Designing a minibinder against an archaeal Nudix hydrolase domain

A surface rich in charged side chains is well solvated, so a binder must pay for the water it displaces with salt bridges, hydrogen bonds and close packing. This was the problem posed by a Nudix hydrolase domain-containing protein from Euryarchaeota, where the site mixed glutamates, aspartates and arginines, mostly in helices and loops.

Target sequence: MESYNKRIPEDRYTEFLKCMPQVSVELFLVDDGKVLLAKRVNKPLRGEWFWPGGRLYRGEKLEEAVHRIAREELSIEVKIEEQLGVYSHFWNESPFENVESVHTVNIVYRVRPVEDVKNINLDDQHEDYKFISEIEPGLHKYVKRYMNDSGIFD

Starting minibinder, 65 residues: VRPGEDVYAGPAKYSSRSDMEANSAAFRAALAEARARNPDGKRKLRIRLRRDEDGDYFYEYTLRN

Co-folded model of the target and the binder:
Amino acid sequence: MESYNKRIPEDRYTEFLKCMPQVSVELFLVDDGKVLLAKRVNKPLRGEWFWPGGRLYRGEKLEEAVHRIAREELSIEVKIEEQLGVYSHFWNESPFENVESVHTVNIVYRVRPVEDVKNINLDDQHEDYKFISEIEPGLHKYVKRYMNDSGIFD
Amino acid sequence: VRPGEDVYAGPAKYSSRSDMEANSAAFRAALAEARARNPDGKRKLRIRLRRDEDGDYFYEYTLRN
């Protein structure tokens, strides 16, 4: 049975978030030894640099989600190189007033662009992007952890 | 449609959700068309997979100022 990409009513979705961890897929995008970060417009971490990622839909395979996120959030094709790991994020905020905290289980994929990264177009979930070549001191602990675990800058 | 927003249907459709090659081809066709309509890259692109009333898949894209 295919999970259609149809929006879940907000009251039902927020009840899920209160009761269950959400599965998310995140893109660790590497181009020329540099890692893509995008500046978030939504909570958690509004205005901070993080990697692109989104909810895994019911009935969606993990690789399907990787490609969907790359296409919809970055407007590019990517090649999957490896699954880096699975990580829990615990947030004491959410984009919803009636949801105080969110637990996500994040499946992180290393990907590479199959086209020039100048062709990236962010959707409305992010306001800017940059490629970094070293772990910058102001980055969130979850971003730093994945970069350290990957060994990208070793 | 918001003021300053143009909405387009990409040129390719396919019938099977699991057909990864058809999905990629439809995406690339829509993206190429979107880029041709926005050659200086100044308009903001949003692109989404949609399903039509016959159950076929296609990419819809918007360009906005």

All structures and binding effects described here were computed, and none was measured at the bench. Each candidate was made from the parent sequence, meaning the best design up to that point. Residues belong to the binder unless marked as the target's.

1. N23E changed a helix 1 asparagine that hydrogen-bonded to target R71. The mutation was predicted to be beneficial and was kept. E23 formed a salt bridge with that arginine, and the added charge pairing probably explained the gain. Elsewhere, R17 gained contacts with target E60 and E64, while R28 and R35 lost some of theirs.

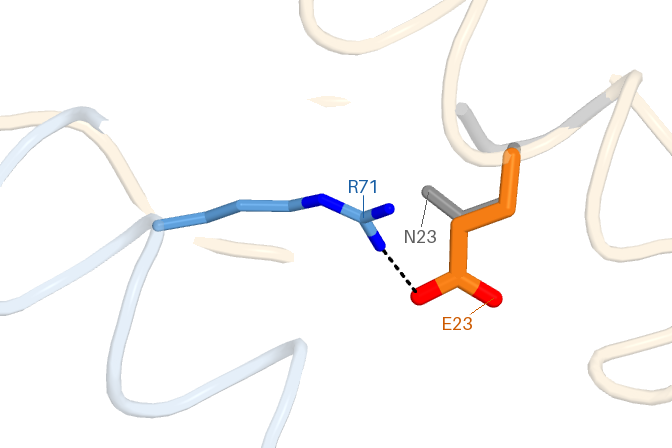
N23E beside target R71, with the old side chain gray, the new one orange and target residues blue. Only one of the repeated predictions is pictured each time, with dashes for its possible hydrogen bonds; the text goes by what most predictions agree on, which may be fewer bonds.

2. R17N+M20I+L31N altered a loop arginine that salt-bridged target E60 and hydrogen-bonded to target Y4 and the E64 backbone, plus helix residues grazing target H67 and S75. The modelled interaction became much weaker. N31 hydrogen-bonded to the target S75 backbone, but N17 and I20 held no lasting contact, and L49 lost its backbone bond to target E72. Losing the arginine's network plausibly contributed.

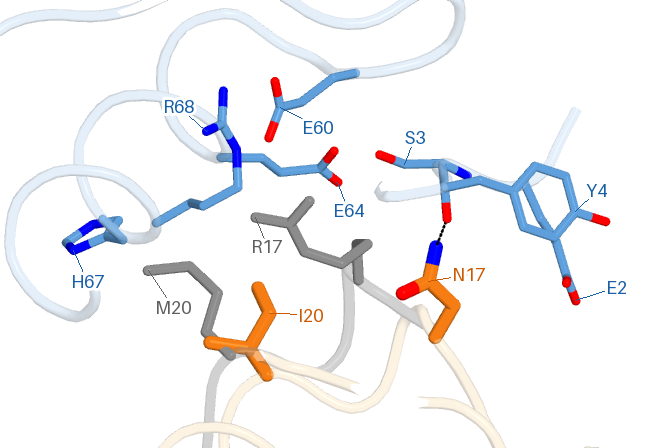
R17N and M20I with target Y4, E60, E64 and H67.

3. S24H+R35N replaced helix residues that hydrogen-bonded to target E77 and the target N119 backbone, respectively. The pair was expected to reduce affinity sharply. The binder could not be placed reliably, so histidine's bulk and asparagine's shorter reach remained only possible causes.

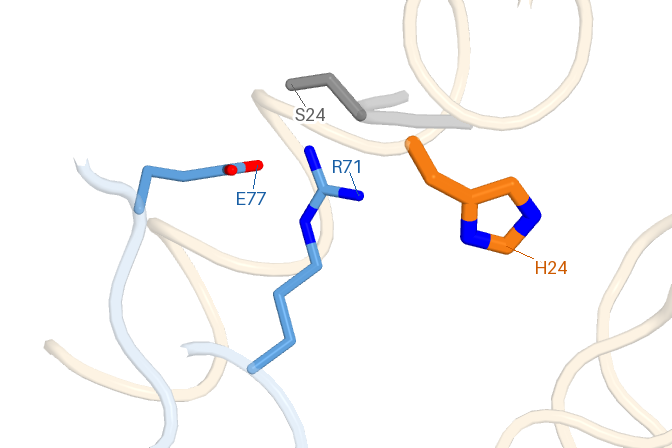
S24H, overlaid on the parent pose, with target R71 and E77.

4. E23D+L45Q+R48H changed the partner of target R71 and two strand 2 residues: L45, backbone-bonded to target N121, and R48, salt-bridged to target D123 and D124. It was predicted to be strongly deleterious. No dependable binding geometry emerged; shortening side chains on which salt bridges relied may have contributed.

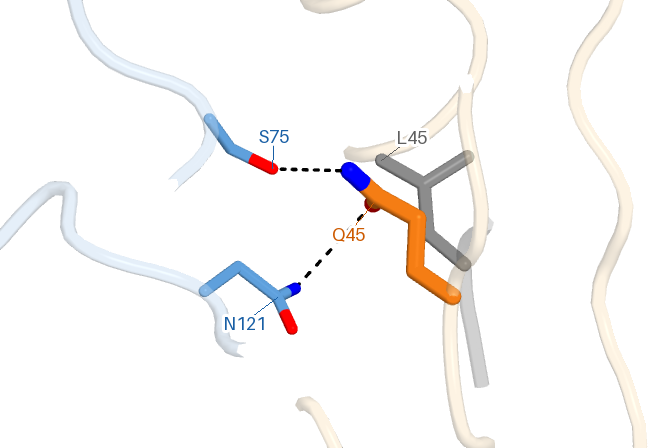
L45Q with target S75 and N121.

5. R17Y+I47R+Y59D replaced the loop arginine, an isoleucine brushing target R71, E72 and S75, and a strand 3 tyrosine that lay against and hydrogen-bonded to target R71. The modelled interaction weakened greatly. With the pose uncertain, no single mutation could be blamed.

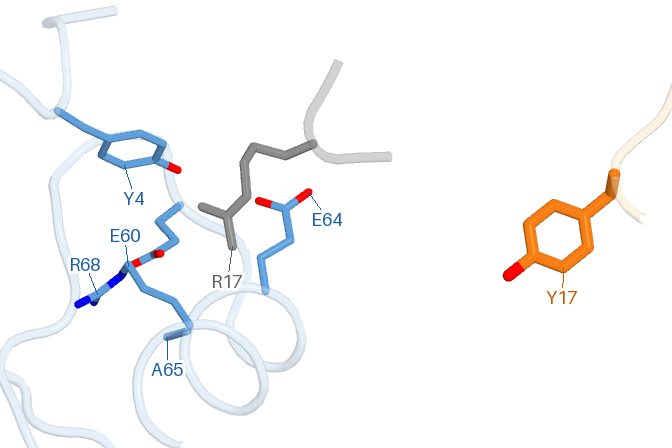
R17Y, overlaid on the parent pose, with target Y4, E60 and E64.

6. L45F+I47V+Y57F altered strand residues that, in order, bonded through the backbone to target N121, brushed the region around target E72, and rested on target Y4. The set was expected to enhance affinity and became the parent sequence. F45 kept the backbone bond and added packing against target N121, while V47 and F57 preserved the earlier contacts. The extra packing may have helped, but it was not tested separately.

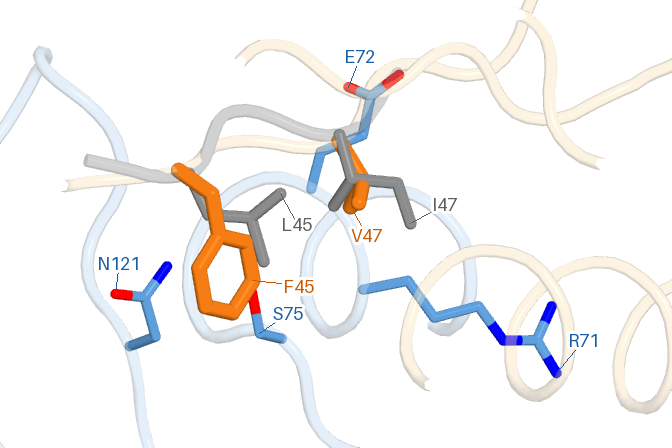
L45F and I47V with target R71, E72, S75 and N121.

7. F27Y added a hydroxyl to the helix 1 ring lying across target R71, S75, I76 and E77. It was predicted to be deleterious. Y27 hydrogen-bonded to the backbone of target S75 and I76 but stopped packing against the latter, and L49 lost a backbone bond to target N5. Perhaps the new bonds did not repay the cost of desolvating and accommodating the hydroxyl.

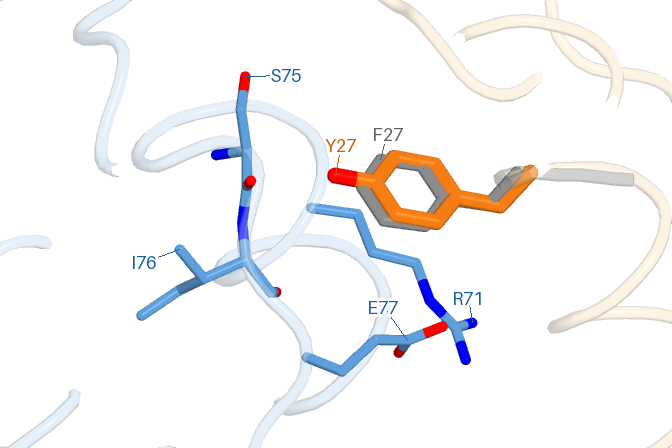
F27Y with target R71, S75, I76 and E77.

8. In R28L+R46L+L49M, the original residues had grazed target E77, salt-bridged target D124, and formed backbone bonds to target N5 and E72, respectively. Predicted affinity fell steeply. The complex was too uncertain for contacts to explain why.

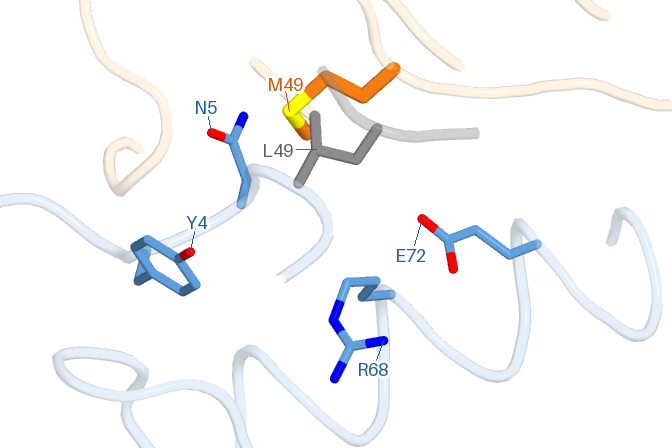
L49M with target Y4, N5, R68 and E72.

9. R17F put an aromatic ring in place of the arginine contacting target Y4, E60 and E64. The modelled interaction became far weaker, without a trustworthy pose. Phenylalanine offers neither charge nor side-chain hydrogen bonds, which probably suited this acidic patch poorly.

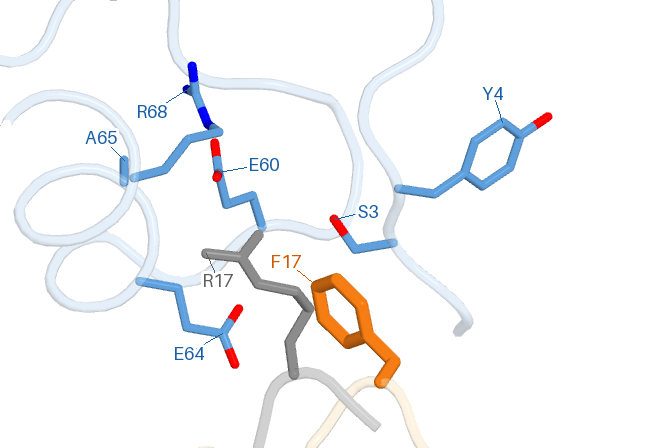
R17F with target Y4, E60, E64 and R68.

10. Y14F+R46Q changed a loop tyrosine with no persistent target contact and the strand 2 arginine that lay against target D123 and salt-bridged target D124. It was predicted to be beneficial, and both mutations were carried forward. F14 still made no stable contact, whereas Q46 packed against both aspartates and hydrogen-bonded to the target D124 backbone. R64 also gained contact with target D124. A closer fit to this loop may have outweighed the lost salt bridge, although Y14F could have contributed.

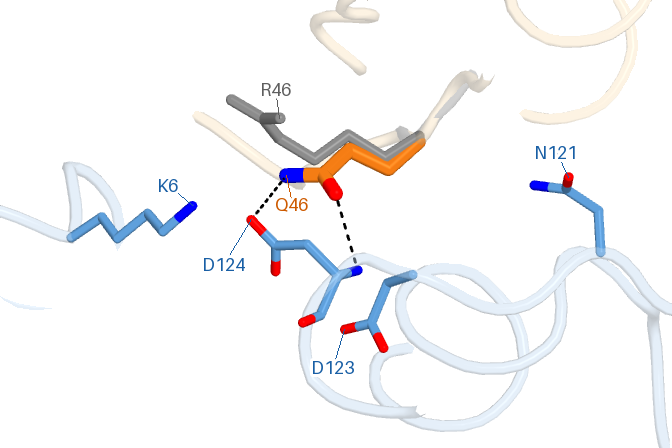
R46Q with target K6, N121, D123 and D124.

11. F27M+R35P+F45L replaced the ring on the target I76 patch, the arginine bonded to the target N119 backbone, and the ring against target N121. It was expected to reduce affinity greatly, and the binder found no reliable placement. Lost aromatic packing and a helix disturbed by proline were both plausible causes.

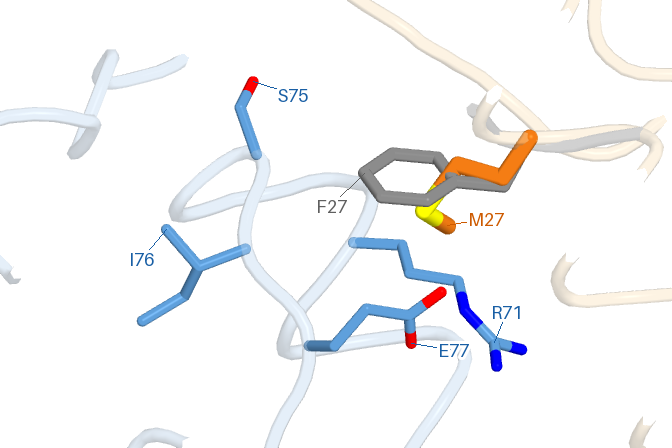
F27M, overlaid on the parent pose, with target R71, S75, I76 and E77.

12. F27L changed only the phenylalanine spanning target R71, S75, I76 and E77. It was predicted to be strongly deleterious. L27 reached just target R71, and R35 lost its bond to target N119. Hydrophobicity alone was apparently insufficient without the ring's broad, flat face.

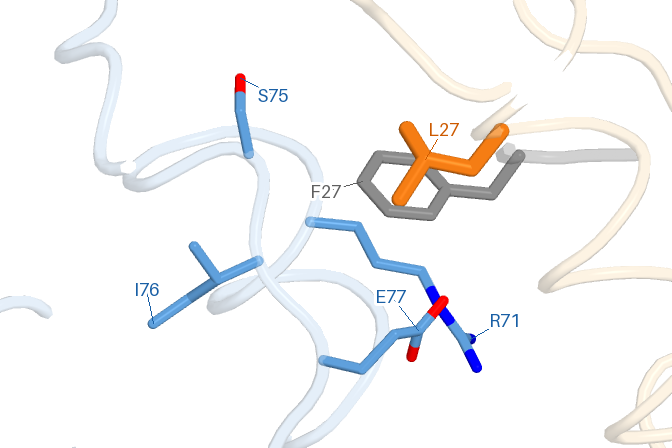
F27L with target R71, S75, I76 and E77.

13. R17N, now alone, replaced the arginine bonded to target Y4, E60 and E64. The modelled interaction weakened drastically and the pose became uncertain. This mutation from candidate 2 was thus sufficient for a large predicted loss, probably because a short, neutral amide could not sustain that network.

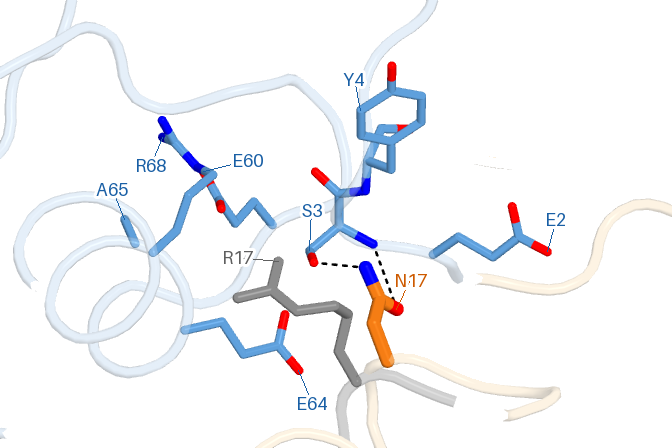
R17N with target Y4, E60, E64 and R68.

14. R17S+F27D changed both the salt-bridge partner of target E60 and the ring between target R71 and E77. A large drop in affinity was predicted, with no credible binding arrangement. Beyond removing the arginine and the ring, it may have put a negative charge too near target E77.

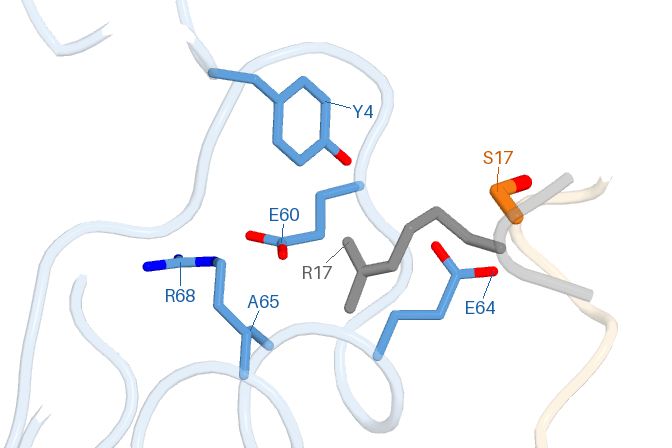
R17S, overlaid on the parent pose, with target Y4, E60 and E64.

15. L31E+R35I altered a helix leucine in slight contact with target S75 and the arginine bonded to the target N119 backbone. It was predicted to be highly deleterious. Isoleucine's side chain cannot donate that hydrogen bond, but an unresolved pose left the cause open.

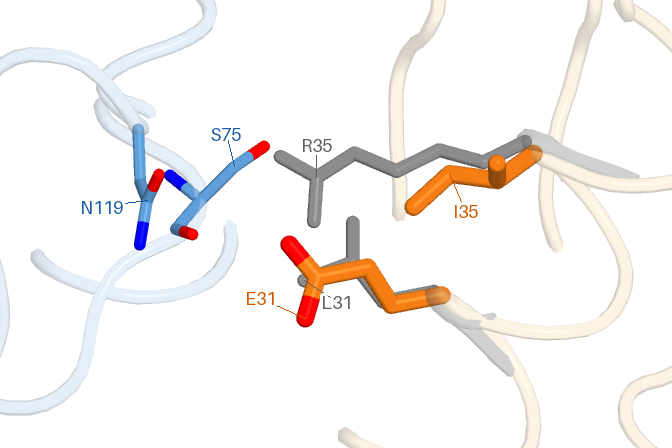
R35I and L31E with target S75 and N119.

16. R17Y, by itself, exchanged the arginine engaging target Y4, E60 and E64 for a polar aromatic residue. The modelled interaction became much weaker. Y17 lay against the same residues and hydrogen-bonded to target E60, while L49 and Y59 lost packing against target R68 and R71, respectively. A neutral hydrogen bond seemed a poor substitute for the salt bridge.

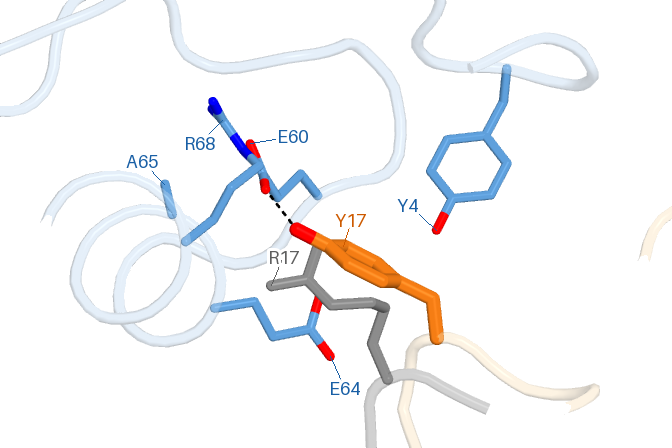
R17Y with target Y4, E60, E64 and R68.

17. S24D replaced the helix serine hydrogen-bonded to target E77. It was expected to reduce affinity severely. No pose could be trusted, but swapping a hydroxyl donor for a carboxylate beside a glutamate likely introduced repulsion.

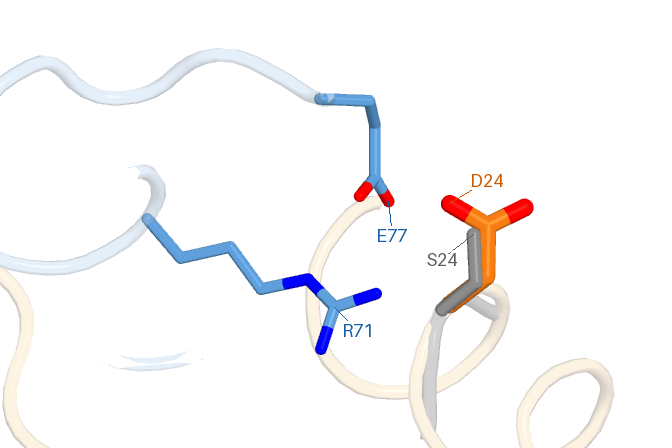
S24D with target R71 and E77.

18. R51K changed a strand 2 arginine resting against target Y4. It was predicted to be roughly neutral, and the parent sequence was retained. K51 made the same contact, suggesting that the guanidinium group mattered little here.

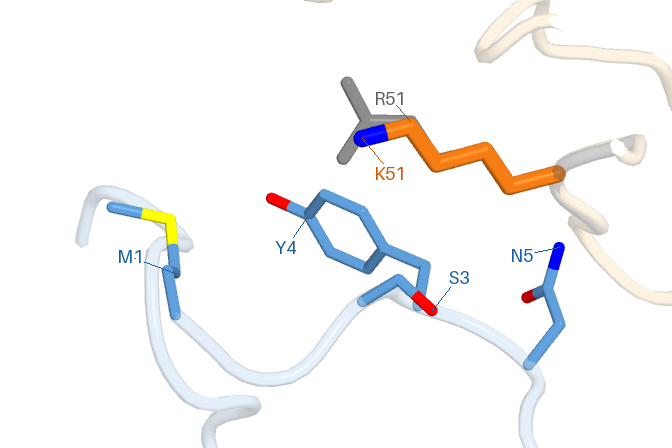
R51K with target M1, S3, Y4 and N5.

19. R17L+Q46R replaced the arginine at target Y4, E60 and E64 and the glutamine against target D123 and D124. The modelled interaction became far weaker. L17 touched only target E64; R46 recovered its salt bridge to target D124, which R64 no longer contacted. The loss fitted the other position 17 results, though the reversion may have added to it.

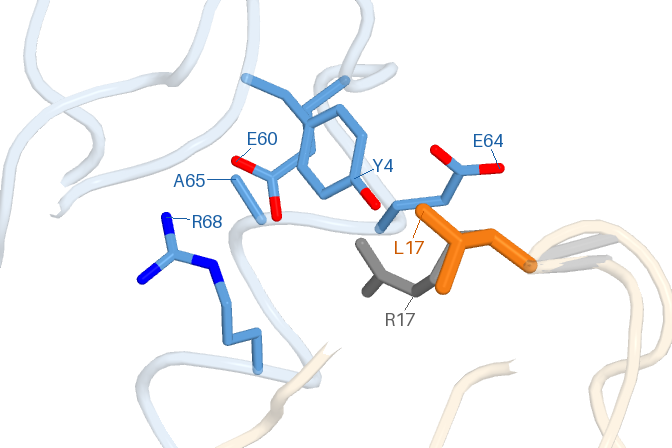
R17L with target Y4, E60, E64 and R68.

The best design was candidate 10, carrying Y14F+N23E+L45F+R46Q+I47V+Y57F. Its interface was confidently modelled, and its predicted interaction was far stronger than that of the starting design.

Final sequence: VRPGEDVYAGPAKFSSRSDMEAESAAFRAALAEARARNPDGKRKFQVRLRRDEDGDFFYEYTLRN

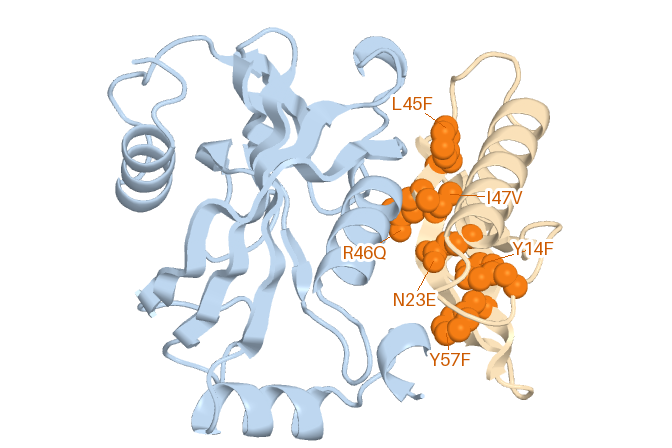
The final complex, with the target pale blue, the binder pale orange and side chains that differ from the start as orange spheres.

The predictions favored arginine at binder position 17, reaching target Y4, E60 and E64 despite the nearby positive charge of target R68. In helix 1 they favored glutamate at 23 opposite target R71, a small hydrogen-bond donor such as serine at 24 for target E77, and phenylalanine at 27. R35 reached the target N119 backbone, but was never changed alone.

Along strand 2, the favored design placed phenylalanine at 45 against target N121, glutamine at 46 and arginine at 48 against target D123 and D124, and the L49 backbone against target E72. In strand 3, rings at 57 and 59 met target Y4 and R71. These preferences rested on combined mutations and were less certain, while position 51 accepted either arginine or lysine. The clearest changes to avoid, according to the predictions, were a neutral residue at 17, aspartate at 24, and a smaller side chain or an added hydroxyl at 27.